The target was a lipid/polyisoprenoid-binding YceI-like domain-containing protein from Maricaulis.

Target sequence: MIVRIPLVAAALTAALSATGEAQDIQAPRMMPPPAGEYTLDPAHGSVIVRVDHMGFSGYPIRFTRFDIQLDFNPQAPETMSVTASIDPASLETHYPGEDVDFDAVLTGPQWLDVESFPAIGFVSHSVELTGPDSADVTGTLSMMGFERTITLQVTYNGGYAGMAVYDPQARIGFSATAEFNRSDFGLAYGIPAEGSSFGVADRVTVSIEAELIGPPLEAPPAE

Starting minibinder: VQVWRQPGGDYEQLAIRTESGGVLLVFLEREDGRFVVTNAMALFFDDESDFEEALRLFREHREELLREYPELENVTAEFIRRFYLAQ

Predicted complex (target, then binder):
């Protein structure tokens, strides 16, 4: 399907001077996304984990299969709750070498051991607003048989109630970051000695980009 | 010409599909038994003739739509044109 650039009439202001009549034409506004249950659009989401290597670079690791469920409540944001899951077997490094299957190493028994621990989970238990479009979301991260409290720094990027015909479901967007120590989950291999950066850091940073799909628009009855 | 609705809300979308396959979307909010136009978007239109076709189609179907949606009484093709061009 060829998608043409949609024209939003908001950029055309010249006609206002010619029409000064009794009808008021106001600046266009988005239909607000409704409260309700939202779920991840897997076509518009990413989970990228970075860990420092040797102090020289941050090594990126992507998880390509994950889900998010959100009870969205824009009138009372601190009442919202989120659950998420990551399939750790979906790990991708894009390691370019032919000497080792690095994805298989990292999903194997010495690292994530995905056969024994096939799921990574997060369940929120508080949402604290930190700005008009930002919040700290604290919850339990479950990974490799451990449960630890972590806090996500979340930014709300906006949304709408959908577009008839082409995207007829509500859609909202978020960016989130988090940090934790992998040793808190039993992953201590390769952590540098105190005072050194030679190895793979304990500190892990997570970057999440997500669009969530919510309540649909109702189409008219078929003919 | 179709009206799509947001369940549980006061928001509707008028979708006017042209023969070329483009759509004029008119965003409506229900206030006091009438629709207020809050936005208008042209999707997949090549030029002004597609927009004029969409307005013509709305005029042709407006009386039928009014039977189901009396709130459209204050929404005319001329108002939609003025709203769209003022943006």
């Amino acid at each position: 399907m060829i998608v043409r650039i949609p024209l939003v009439a908001a950029a055309l202001t010249a006609a206002l001077s010619a029409t000064g009549e009794a009808q008021d034409i106001q600046a266009p506004r988005m239909m607000p996304p409704p409260a309700g249950e939202y779920t991840l659009d897997p076509a518009h989401g990413s989970v990228i984990v970075r860990v420092d290597h040797m102090g020289f670079s941050g090594y990126p690791i992507r998880f390509t299969r994950f889900d998010i469920q959100l009870d969205f409540n824009p009138q009372a944001p601190e009442t919202m709750s989120v659950t998420a899951s990551i399939d750790p077997a979906s790990l991708e490094t894009h390691y370019p070498g032919e000497d080792v299957d690095f994805d298989a190493v990292l999903t194997g028994p010495q690292w994530l051991d995905v056969e024994s621990f096939p799921a990574i989970g997060f369940v929120s238990h508080s949402v604290e607003l930190t700005g008009p479009d930002s919040a700290d979301v604290t919850g339990t991260l479950s990974m490799m048989g451990f449960e630890r409290t972590i806090t996500l720094q979340v930014t709300y990027n906006g949304g709408y109630a959908g577009m008839a015909v082409y995207d007829p479901q509500a859609r909202i967007g978020f960016s989130a970051t988090a940090e934790f120590n992998r040793s808190d989950f039993g992953l201590a291999y390769g952590i540098p000695a105190e005072g050194s950066s030679f190895g793979v850091a304990d500190r892990v940073t997570v970057s999440i980009e997500a669009e969530l799909i919510g309540p649909p628009l109702e189409a008219p009855p078929a003919e | 010409v179709q009206v799509w609705r947001q369940p549980g809300g006061d928001y509707e979308q008028l979708a006017i599909r042209t023969e070329s396959g483009g759509v004029l979307l008119v965003f409506l909010e229900r206030e006091d038994g009438r629709f207020v136009v809050t936005n208008a978007m042209a999707l997949f239109f090549d030029d002004e003739s597609d927009f004029e076709e969409a307005l013509r189609l709305f005029r042709e179907h407006r009386e039928e739509l009014l039977r189901e949606y009396p709130e459209l009484e204050n929404v005319t093709a001329e108002f939609i044109r003025r709203f769209y061009l003022a943006q």

All structures and outcomes here were computed predictions, untested by experiment.

## Mutant 1: p.Tyr84Ser

The binder's Tyr84, in helix 2, had no stable target contact. Replacing it with serine rendered the binder less potent in predicted binding. No reliable bound arrangement emerged, perhaps because the ring had supported the binder's own fold. The starting design remained the baseline.

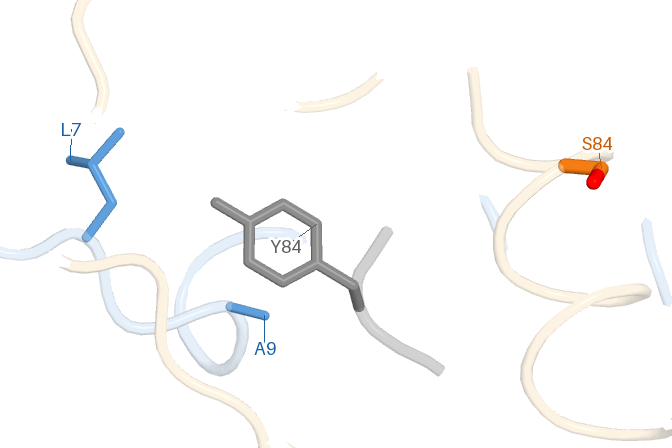
p.Tyr84Ser overlaid on the earlier pose near target Leu7 and Ala9, with the old side chain gray, the new one orange and target residues blue. Here and below, any dashes link polar atoms that lie close in one sampled model; a bond that most other predictions lack is treated as absent in the text.

## Mutant 2: p.Asn39Glu

Asn39, in binder strand 4, lay against target Pro28 and hydrogen-bonded to the Arg29 backbone. With glutamate, predicted binding was essentially unaffected. The new residue only grazed the target, but binder Thr38 gained a hydrogen bond to that same backbone, possibly compensating. The baseline stood.

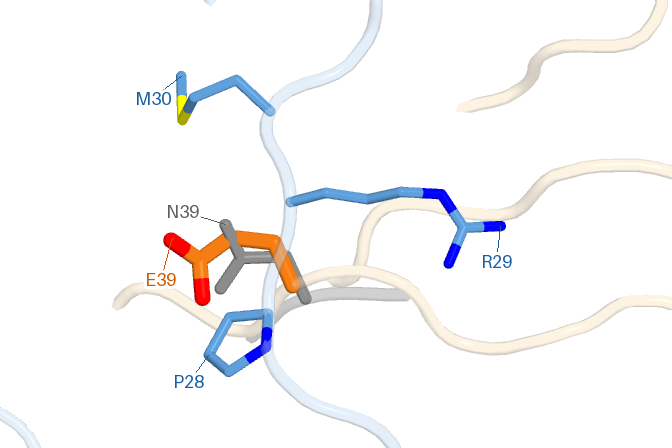
p.Asn39Glu beside target Pro28, Arg29 and Met30.

## Mutant 3: p.Thr38Ile

Thr38, in binder strand 4, touched target Arg29 and shared a backbone hydrogen bond with it. The isoleucine mutant looked like an improvement in the predictions and became the baseline. Ile38 kept those contacts and also reached target Met31, whose greasy side chain probably preferred a nonpolar neighbor.

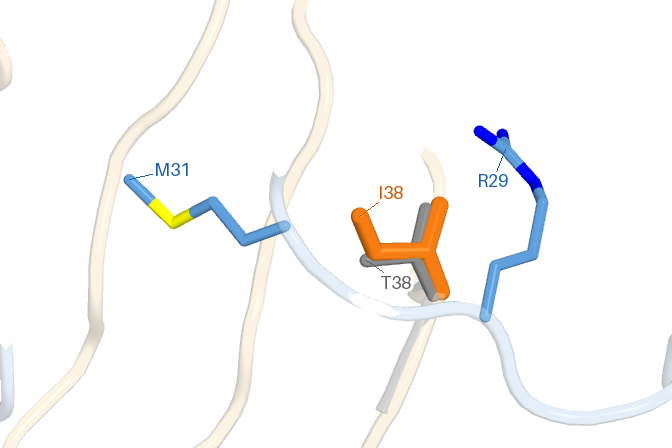
p.Thr38Ile near target Arg29 and Met31, with the old binder overlaid on the new pose.

## Mutant 4: p.Arg5Tyr, p.Phe35Asn, p.Val36Ser

Arg5, in binder strand 1, made a backbone hydrogen bond and a salt bridge with target Glu218. In strand 4, Phe35 and Val36 brushed target Gln23, and Val36 also Gln26. In this variant, predicted recognition was far poorer, and it was discarded. It could not be placed confidently on the target. Polar replacements may have destabilized the sheet, but no single mutation could be blamed.

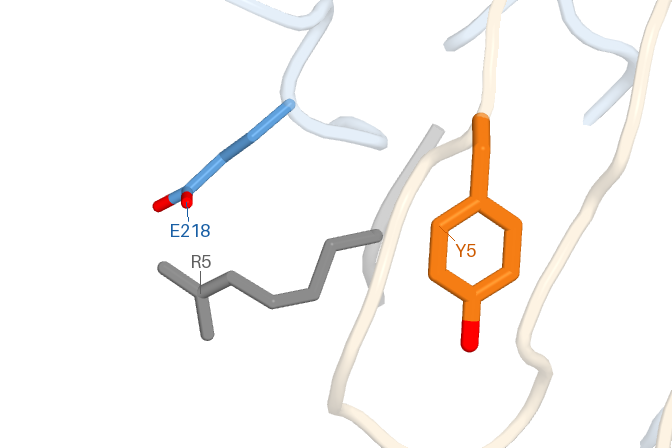
p.Arg5Tyr overlaid on the earlier pose near target Glu218.

## Mutant 5: p.Ile38Val, p.Ala42Leu, p.Phe44Arg

Binder Ile38 contacted target Arg29 and Met31, Ala42 in the same strand had no stable target partner, and loop residue Phe44 rested on target Tyr166. The mutations left the binder neither more nor less potent in predicted binding and were not kept. Val38 and Arg44 retained the same partners, suggesting tolerance, although opposing effects could have cancelled.

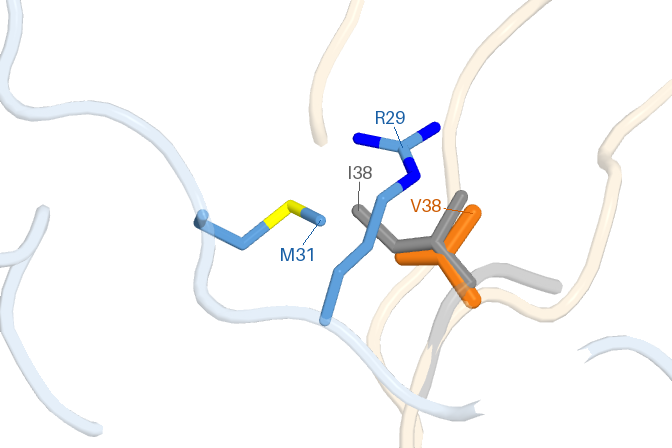
p.Ile38Val beside target Arg29 and Met31.

## Mutant 6: p.Phe79Ile

Phe79, in binder helix 2, covered target Gln23, Asp24 and Ile25. With isoleucine, computed binding was about the same, so the baseline stayed. Ile79 merely skimmed Gln23, suggesting that this background could spare the ring's contacts.

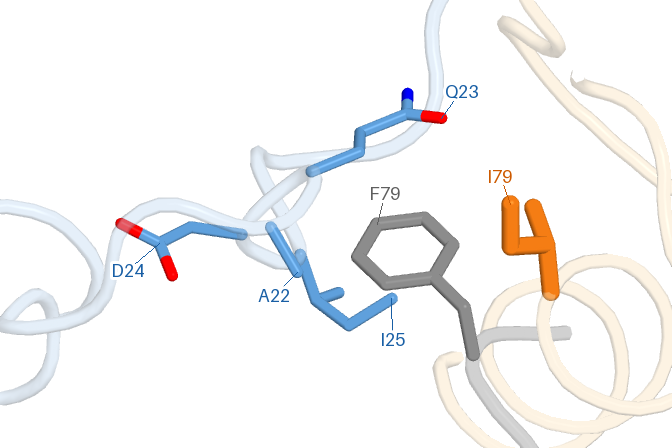
p.Phe79Ile beside target Ala22 through Ile25.

## Mutant 7: p.Arg5Lys, p.Val23Gly, p.Asp47Asn

Binder Arg5 paired with target Glu218, Val23 in strand 3 leaned on target Tyr166, and loop residue Asp47 had no lasting target contact. Honestly, this mutant looked like a predicted improvement, and it became the baseline. Lys5 kept the backbone bond without the salt bridge, while the backbones of binder Gly22 and Gly23 gained hydrogen bonds to Tyr166. Removing valine may have let the tyrosine approach, though the mutations were not tested separately.

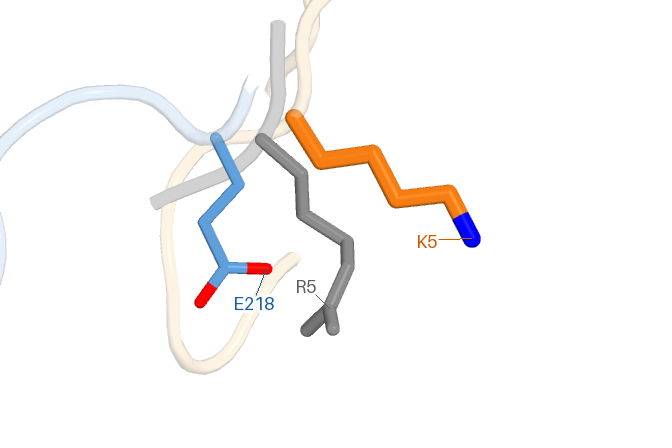
p.Arg5Lys beside target Glu218.

## Mutant 8: p.Phe79Ile

In the new baseline, binder Phe79 still covered target Gln23 through Ile25. In this isoleucine variant, predicted recognition was poorer, and phenylalanine stayed. Ile79 made no stable target contact, and binder Gly23 lost its bond to target Tyr166. The cost of a mutation apparently depended on its background.

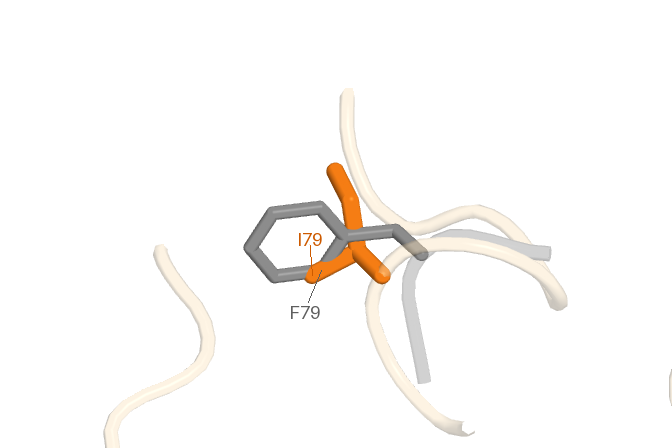
p.Phe79Ile with the old binder overlaid on the new pose and no target residue close enough to draw.

## Mutant 9: p.Tyr11Val

Tyr11, in binder strand 2, lay against target Met31 and Pro32. Valine rendered the binder far less potent in predicted binding and was rejected. Val11 reached only Met31, and binder Gln6 lost target Pro34. Aromatic rings stack well on proline, which a short branched side chain probably could not imitate.

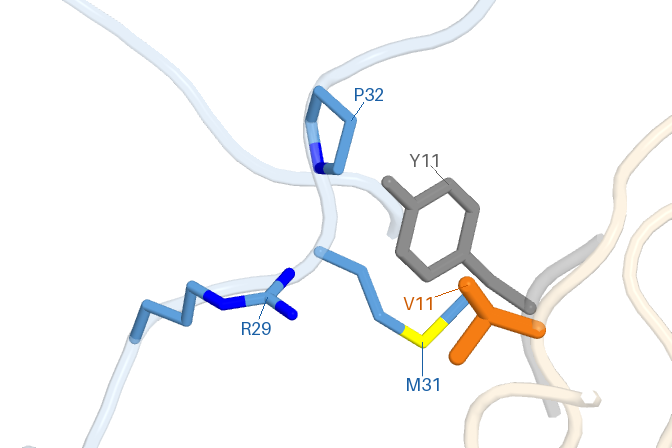
p.Tyr11Val beside target Arg29, Met31 and Pro32.

## Mutant 10: p.Gln2Tyr

Gln2, in binder strand 1, touched target Pro220. With tyrosine, modelled binding suffered, so glutamine stayed. Tyr2 still met Pro220, but binder Trp4 lost target Glu218, hinting that the bulky ring disturbed its neighbor's fit.

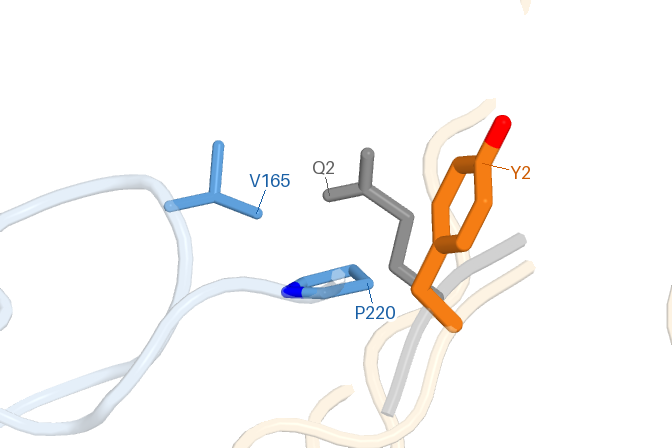
p.Gln2Tyr beside target Val165 and Pro220.

## Mutant 11: p.Trp4Val

Trp4, in binder strand 1, nestled among target Ala164, Val165, Pro168 and Leu217 through Pro220. The valine mutant looked like a large step backward in the predictions and was dropped. Val4 retained only Ala164 and Leu217. The broad indole had probably filled the space between these target loops.

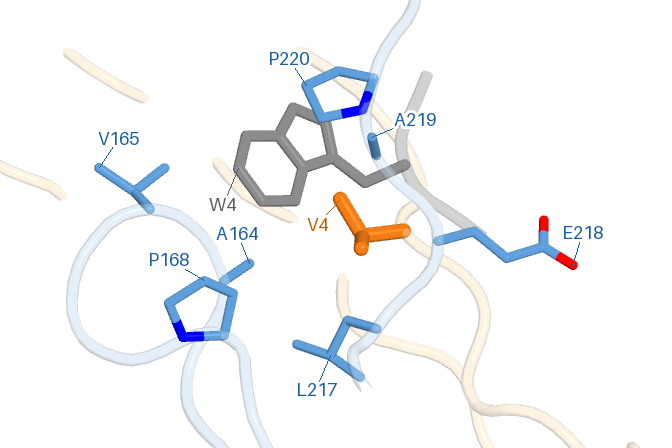
p.Trp4Val among target Ala164, Val165, Pro168 and Leu217 through Pro220.

## Mutant 12: p.Glu12Ala

Glu12, in binder strand 2, only grazed target Met31. In the alanine variant, predicted recognition was better, making it the baseline. Ala12 remained peripheral. Binder Val36 gained contact with target Gln23, while binder Gly21 and Asn74 lost hydrogen bonds to the target. These contacts did not explain the gain.

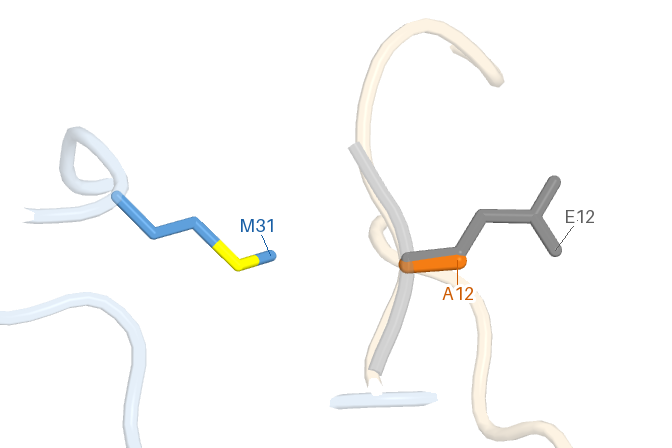
p.Glu12Ala beside target Met31.

## Mutant 13: p.Arg82Lys

Arg82, in binder helix 2, rested on target Ile25. Lysine made the binder neither more nor less potent in computed binding and was not adopted. Lys82 instead formed a salt bridge with target Glu21, apparently an even trade.

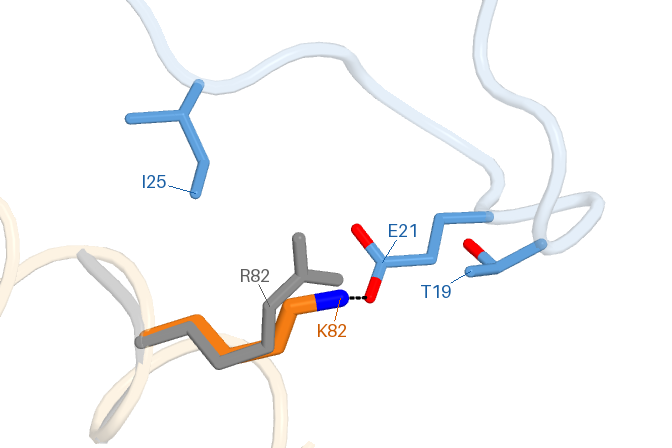
p.Arg82Lys near target Thr19, Glu21 and Ile25, with the old binder overlaid on the new pose.

## Mutant 14: p.Pro7Ile

Pro7, in a binder loop, touched target Glu218. With isoleucine, predicted binding suffered badly, and proline stayed. Ile7 added target Pro216, but binder Trp4, Gln13 and Ile38 lost target Glu218, Leu217 and Met31, respectively. Proline's rigidity may have kept the surrounding interface aligned.

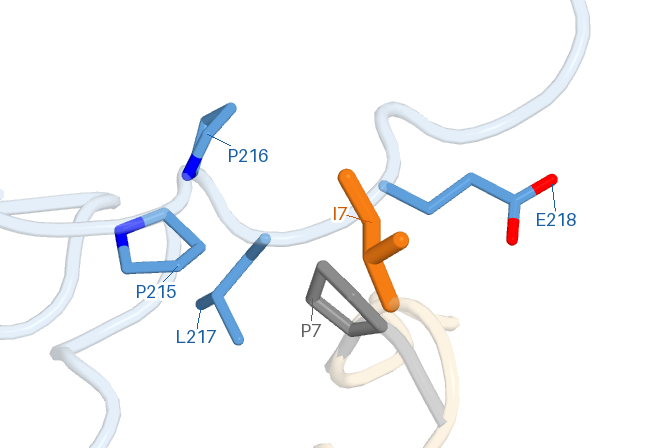
p.Pro7Ile beside target Pro215 through Glu218.

## Mutant 15: p.Gly23Met

The backbone of Gly23, in binder strand 3, hydrogen-bonded to target Tyr166. Honestly, the methionine mutant looked like a wash in the predictions, and glycine stayed. Met23 traded that bond for packing against target Val165 and Tyr166. Smallness was therefore not essential, and a flexible chain probably offered another way to meet this loop.

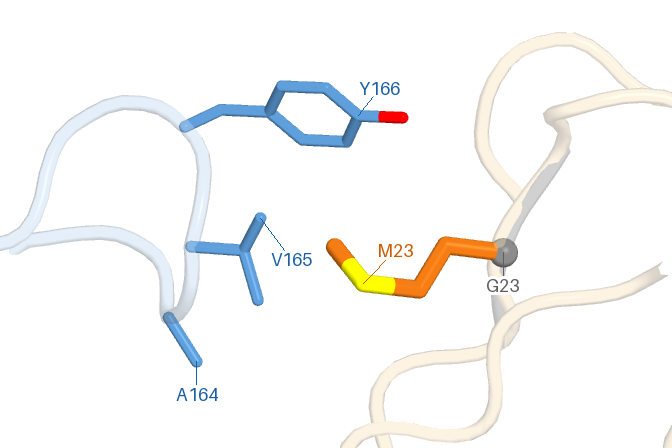
p.Gly23Met near target Ala164 through Tyr166, with the old binder overlaid on the new pose.

## Mutant 16: p.Leu43Met

Leu43, in binder strand 4, contacted target Met163 and Tyr166. In the methionine variant, predicted recognition was intact but no better, so the baseline stood. Met43 kept the same partners, suggesting that either hydrophobic chain suited this patch.

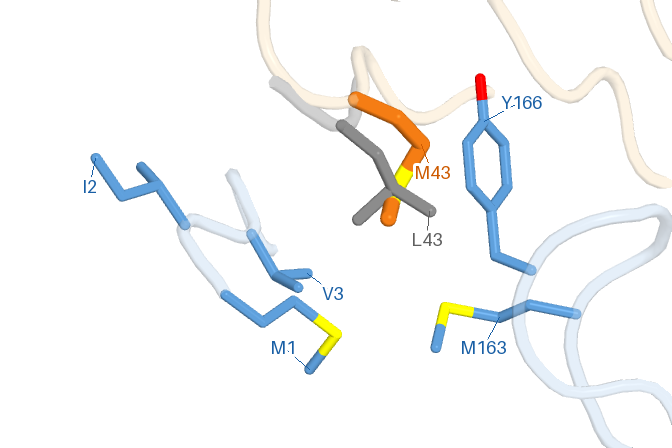
p.Leu43Met near target Met163, Tyr166 and Met1 through Val3.

## Mutant 17: p.Gln13Arg

Gln13, in binder strand 2, touched target Met31, Ala164 and Leu217 and hydrogen-bonded to the backbones of Gly162 and Ala164. Arginine rendered the binder far less potent in predicted binding and was rejected. No dependable complex emerged. A longer, charged chain probably could neither fit this site nor reproduce the amide's bonds.

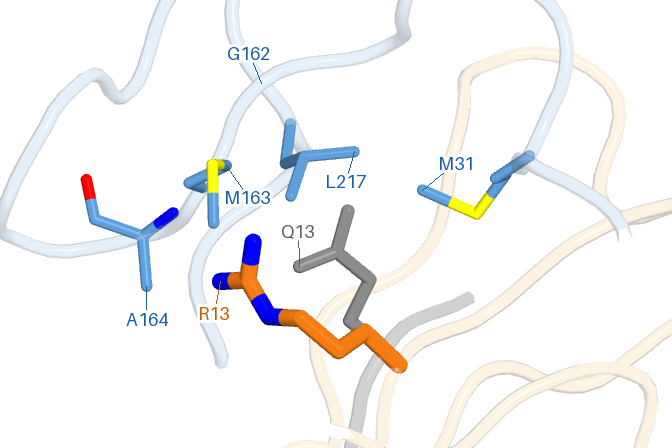
p.Gln13Arg among target Met31, Gly162 through Ala164 and Leu217.

## What the predictions favored

Mutant 12 was the best design, predicted to be far better than the start. It carried p.Arg5Lys, p.Glu12Ala, p.Val23Gly, p.Thr38Ile and p.Asp47Asn.

Final sequence: VQVWKQPGGDYAQLAIRTESGGGLLVFLEREDGRFVVINAMALFFDNESDFEEALRLFREHREELLREYPELENVTAEFIRRFYLAQ

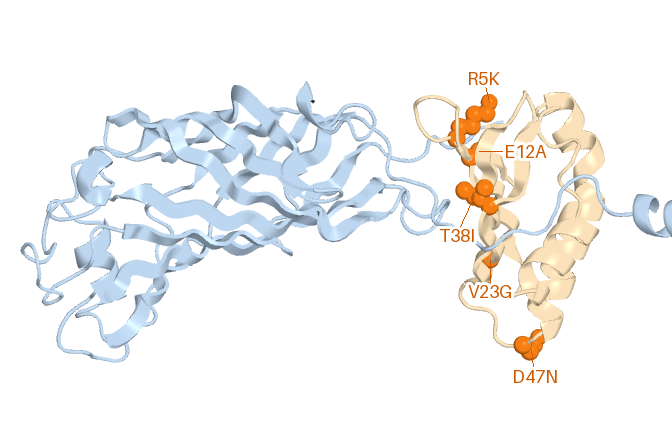
The final complex, with the target pale blue, the binder pale orange and the changed side chains as orange spheres.

The predictions favored a binder sheet that met the target's loops with nonpolar packing and backbone hydrogen bonds. The interface appeared to rest on a large aromatic at binder position 4 between target loops, an aromatic at 11 against target Met31 and Pro32, a neutral amide at 13 and proline at 7. Binder positions 5 and 38 paired with the backbones of target Glu218 and Arg29, with a branched hydrophobic side chain preferred at 38.

Alanine was favored over glutamate at binder position 12. Near target Tyr166, glycine or methionine served at binder position 23, and leucine or methionine at 43. The binder changes to avoid, according to the predictions, were shrinking Trp4, Tyr11, Tyr84 or, in the later background, Phe79, and introducing tyrosine at 2, isoleucine at 7 or arginine at 13.